Designing a small binder for a LexA-type protein

A phenylalanine juts from a helix of the target, with nonpolar side chains and glutamates nearby. The target is a LexA repressor DNA-binding domain-containing protein from Achromobacter, and the binder is a 91-residue miniprotein. All structures and binding effects here are computed predictions, and none has been measured.

Target: MAHAAQHQAPAAAPKRSTLPLTRRQHEILAFIEMSIKLCGIPPSRVEIAEAFGFRSPNAAEDHLKALHRKGAIDLVPGIARGIRLPSPPSPMWKQP

Starting binder: MSSSYDREFKSIIAKISKKGIGDSALYYWFKRLPEEDKKKVVDLLLRLLNSKEKSDEEIEKEFERLYKKAKISAFALKLLRKMVIEYLRSQ

That phenylalanine is target F31, and the binder meets the surface around it mainly with helices 2 and 5. Each trial mutates the baseline, meaning the best binder so far.

1. R32N/F75K. Binder R32 lies against target G53, and binder F75 against target F31, S35, P43 and E47. The pair presumably makes the binder inferior to the baseline. No reliable pose emerges. Lysine may be a poor substitute for a ring on this partly nonpolar patch, though R32N could also be responsible.

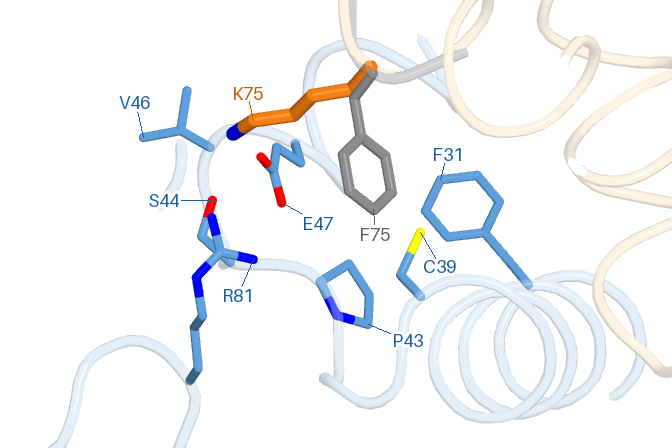
F75K on the baseline pose near target F31, P43 and E47, with the old side chain gray, the new one orange and target residues blue. Only one of the repeated predictions is pictured each time, with dashes for its possible hydrogen bonds; the text counts only contacts that most of the models share.

2. F75W/L79N. Both positions touch target F31 and S35, and binder L79 also reaches target L38. My guess is that these mutations weaken binding. The complex cannot be placed with confidence. Tryptophan may be too bulky, or asparagine too polar.

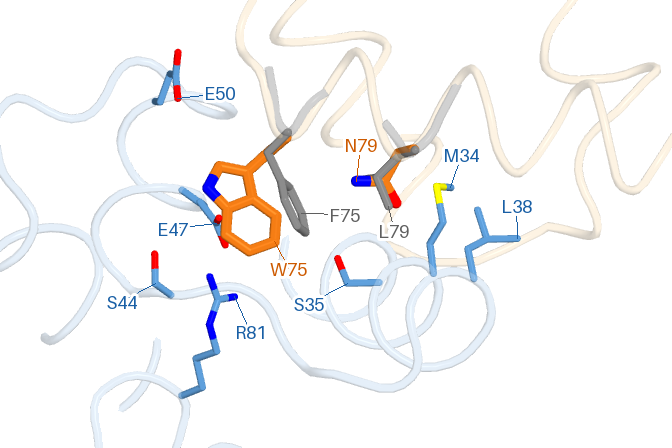
F75W/L79N on the baseline pose, near target S35, L38 and E47.

3. S17N/L79F. Binder S17 is a loop residue without a steady target contact, while L79 rests on the helix bearing target F31. After these mutations, the predicted affinity is lower. The pose is uncertain. A rigid ring may not fit the leucine's space, but an effect of S17N cannot be excluded.

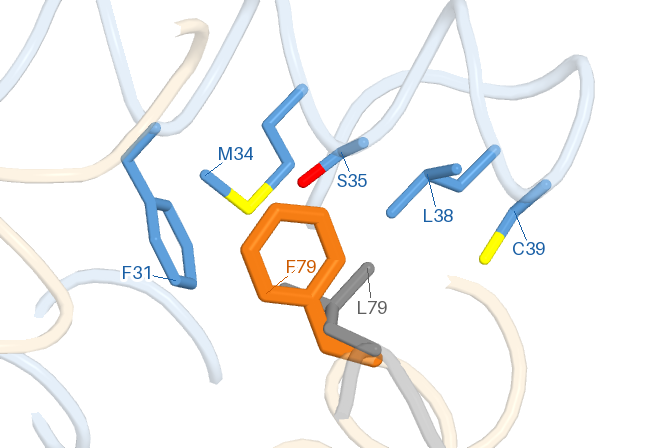
L79F on the baseline pose, near target F31, S35 and L38.

4. K19E/S73A. Binder K19 has no lasting partner on the target, and binder S73 touches target E50. Swap in both and the design is expected to bind more weakly. No dependable pose is found. Alanine lacks a hydroxyl to offer the glutamate, which is one possible cause.

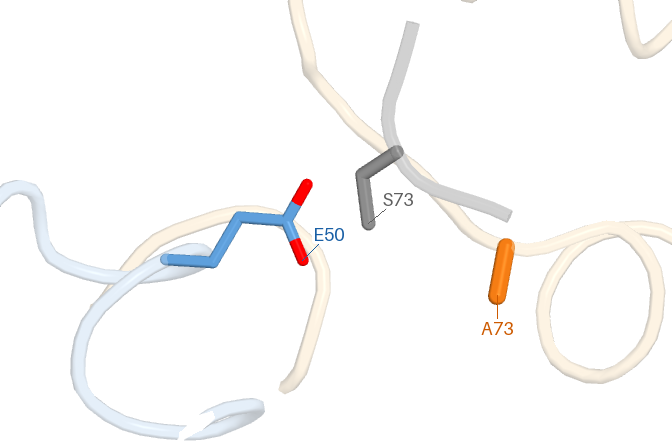
S73A on the baseline pose, beside target E50.

5. A76L. Binder A76, on helix 5, makes no steady contact with the target. Relative to the baseline, the mutation is predicted to favor complex formation greatly. L76 now reaches target A51, while binder L79 trades target S35 for C39. The longer nonpolar side chain probably fills a gap that alanine leaves open. A76L enters the baseline.

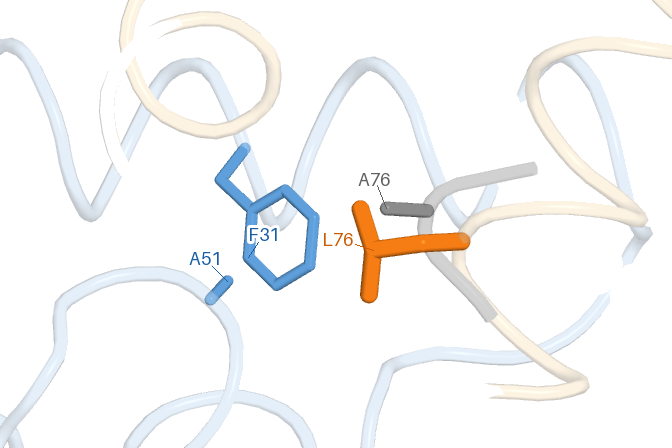
A76L with target F31 and A51.

6. K19N/E86M. Binder K19 stands clear of the target, and binder E86 grazes target L38. In predicted binding, the pair leaves the design roughly on par with the baseline. N19 finds no partner, and M86 settles against target L38. This contact at the edge of the site apparently adds little, and neither mutation is kept.

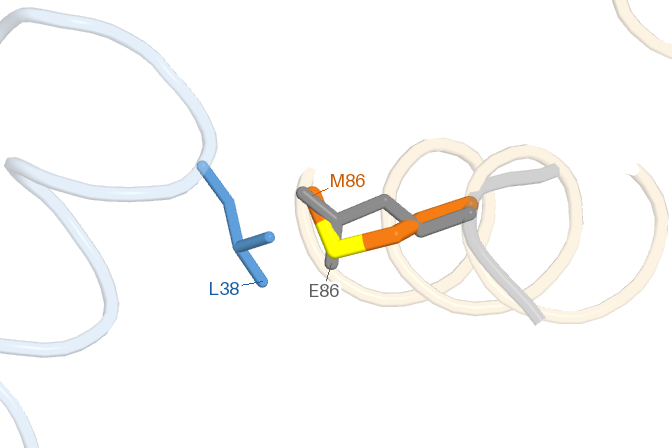
E86M beside target L38.

7. Y28F/K82I. Binder Y28 hydrogen-bonds to target E27 and lies against both it and target F52. Binder K82 touches target L38 and C39. I expect these mutations to weaken binding. F28 keeps the packing but loses the hydrogen bond, and I82 retains only target L38. The missing hydroxyl is a plausible cause, although it is not tested alone.

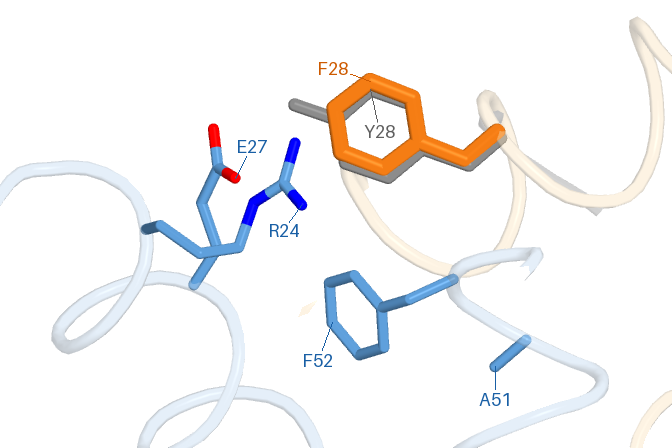
Y28F with target R24, E27, A51 and F52.

8. L76T. Binder L76 rests on target A51. After this mutation, the computed affinity is much lower. T76 only brushes target F31 and A51. Like the original alanine, threonine is probably too short to fill the space, and it also brings a hydroxyl to a nonpolar spot.

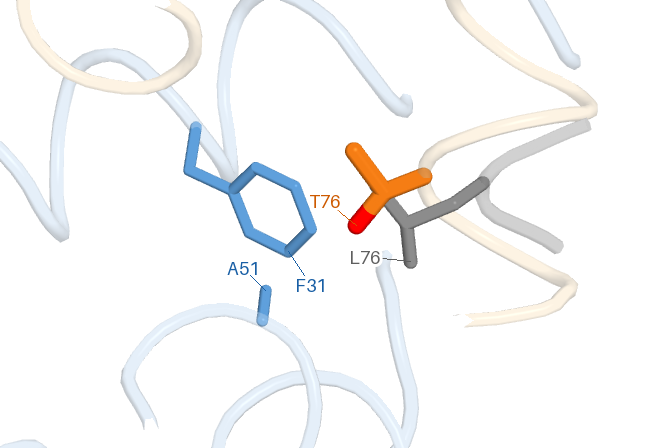
L76T with target F31 and A51.

9. G22H/A25M. Binder G22 lightly touches target A30, F31 and M34, while binder A25 sits against target F31 and F52. Put both in and the model gives a far weaker binder. It offers no trustworthy pose. Helix 2 runs close to the target here, so either larger side chain could force the surfaces apart.

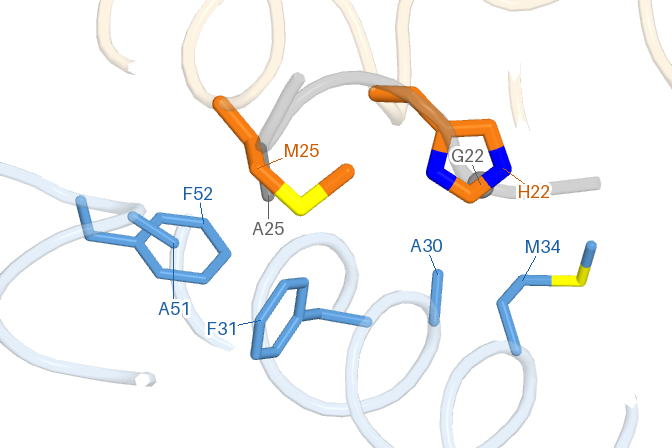
G22H/A25M near target A30, F31, M34 and F52.

10. S24I/K82Q. Binder S24 touches target E27, and binder K82 touches target L38 and C39. Compared with the baseline, the pair seems, in the model, to favor complex formation. I24 stays on target E27, and Q82 keeps only target L38. Binder I21 gains target E27 and binder L79 regains S35, while binder L26 loses target M34 and binder F75 loses C39. More nonpolar surface against the glutamate's carbon chain may help, but the credit cannot be divided. Both mutations enter the baseline.

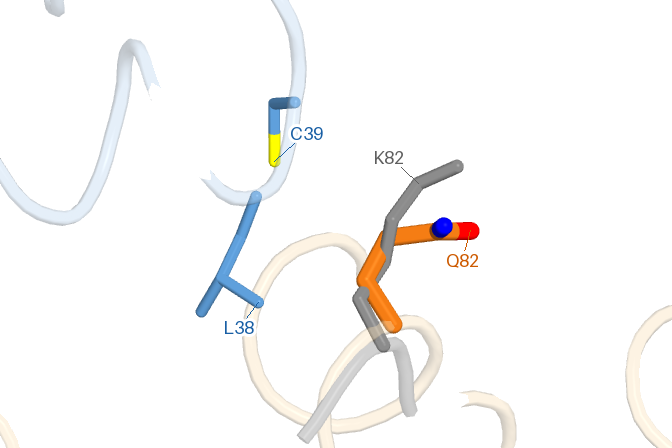
K82Q with target L38 and C39.

11. K78N. Binder K78 lies against target C39. For binding the target, this mutation presumably leaves the design inferior to the baseline. N78 hardly reaches the cysteine, although binder L26 recovers target M34. Lysine's long carbon chain likely supplies packing that asparagine cannot.

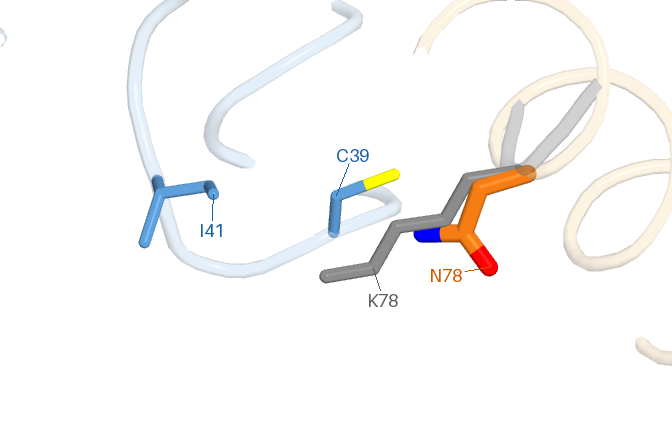
K78N with target C39 and I41.

12. K19E/A25G. Binder K19 has no stable target contact, and binder A25 touches target F31 and F52. My prediction is that the pair leaves binding about the same. E19 meets target M34 and forms a salt bridge with target K37, and binder L26 also gains M34. However, G25 only skims the target, binder F75 loses target F31, and binder L76 loses target A51. Gains and losses may cancel, and the baseline stays.

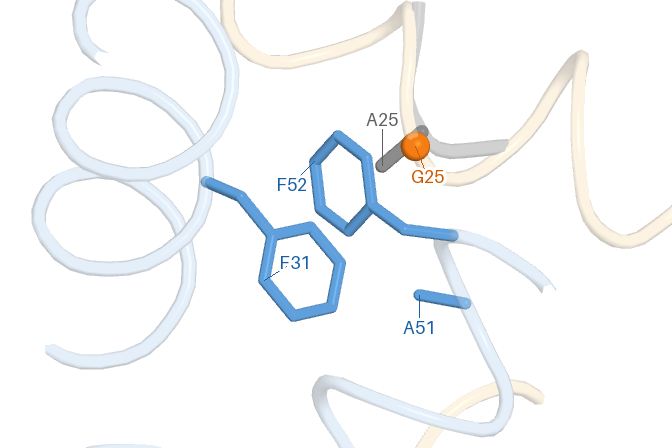
A25G with target F31, A51 and F52.

13. F75Q. Binder F75 nestles among target F31, S35, I41, P43 and E47. With this mutation, the predicted affinity falls steeply. The binder adopts a different pose, with Q75 against target K37. This single change suggests that the ring anchors the interface, which also fits the lysine and tryptophan results in trials 1 and 2.

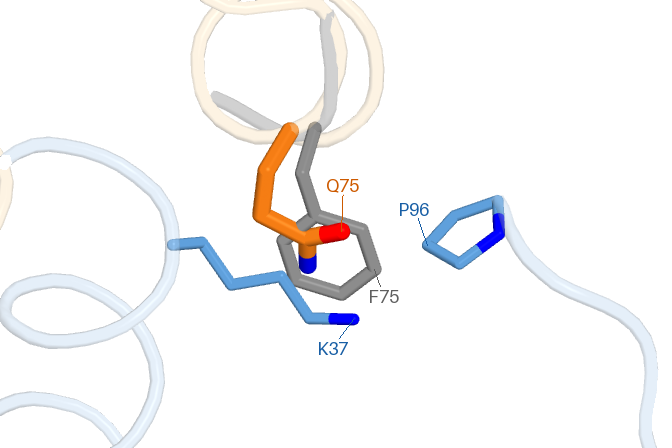
F75Q with the old binder laid onto the new pose, showing target K37 and P96.

14. Y28R/R32A. Binder Y28 hydrogen-bonds to target E27 and touches F52. Binder R32 hydrogen-bonds to the backbone of target E50 and A51 and touches G53. Swap in both and the design is predicted to end up a much weaker binder. R28 bonds to the backbone of target F52, but it loses E27 and sits near the like charge of target R24. A32 makes no steady contact, and binder W29 loses its packing and backbone hydrogen bond with target A51. Repulsion and lost hydrogen bonds could both contribute.

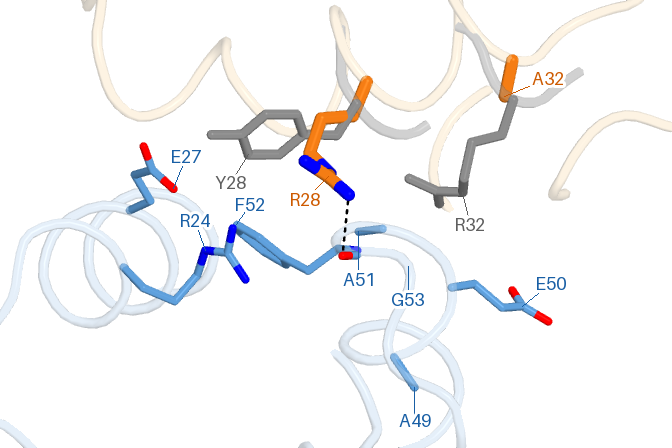
Y28R/R32A with target R24, E27 and E50 to G53.

15. L79V/Q82K. Binder L79 covers target F31, S35, L38 and C39, and binder Q82 touches target L38. Relative to the baseline, the pair seems to leave modelled complex formation about unaffected. V79 makes only glancing contacts, and K82 stays on target L38. The contacts do not explain why the lost packing costs so little. Neither mutation is kept.

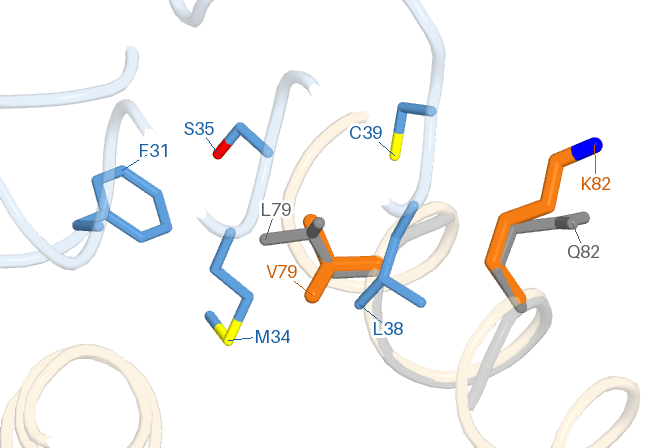
L79V/Q82K with target F31, M34, S35, L38 and C39.

16. R32Y. Binder R32 hydrogen-bonds to the backbone of target E50 and A51 and lies against G53. In terms of binding, the mutation presumably makes the design far inferior to the baseline. No convincing pose results. Arginine can donate several hydrogen bonds to backbone carbonyls at a helix end, a role that tyrosine, like asparagine and alanine earlier, probably cannot fill.

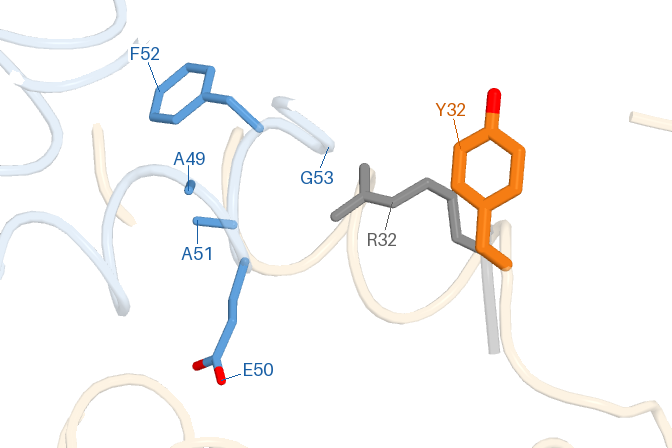
R32Y on the baseline pose, near target E50, A51 and G53.

The best design overall comes from trial 10 and carries S24I/A76L/K82Q. It is predicted to bind far better than the starting binder, with a confidently modelled interface.

Final binder: MSSSYDREFKSIIAKISKKGIGDIALYYWFKRLPEEDKKKVVDLLLRLLNSKEKSDEEIEKEFERLYKKAKISAFLLKLLRQMVIEYLRSQ

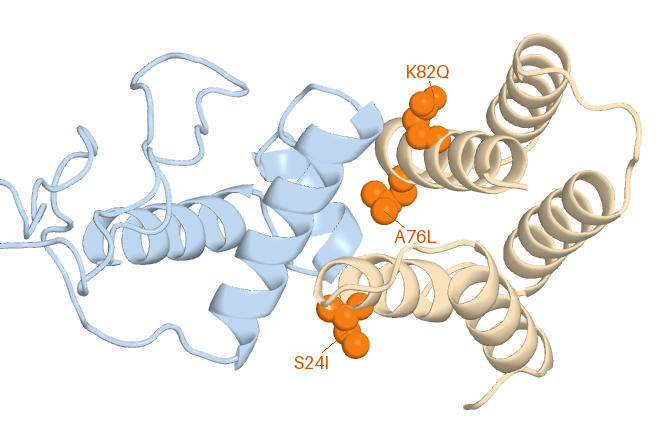
The whole final complex, with the target pale blue, the binder pale orange and the side chains that differ from the start as orange spheres.

For this target, the predictions most clearly favor four binder side chains: phenylalanine at 75 in the patch around target F31, leucine at 76 reaching target A51, arginine at 32 bonding to the backbone of target E50 and A51, and a long lysine at 78 against target C39.

Paired mutations give softer support for tyrosine at 28 and serine at 73, which hydrogen-bond to target E27 and E50 respectively. They also point to small residues at binder positions 22 and 25, an aliphatic one at 79, and isoleucine at 24 together with glutamine at 82. Positions 19 and 86 appear more tolerant. The predictions argue against a polar residue at 75, short side chains at 76 or 78, replacing binder R32, crowding the close approach of helix 2, and possibly placing positive charge beside target R24.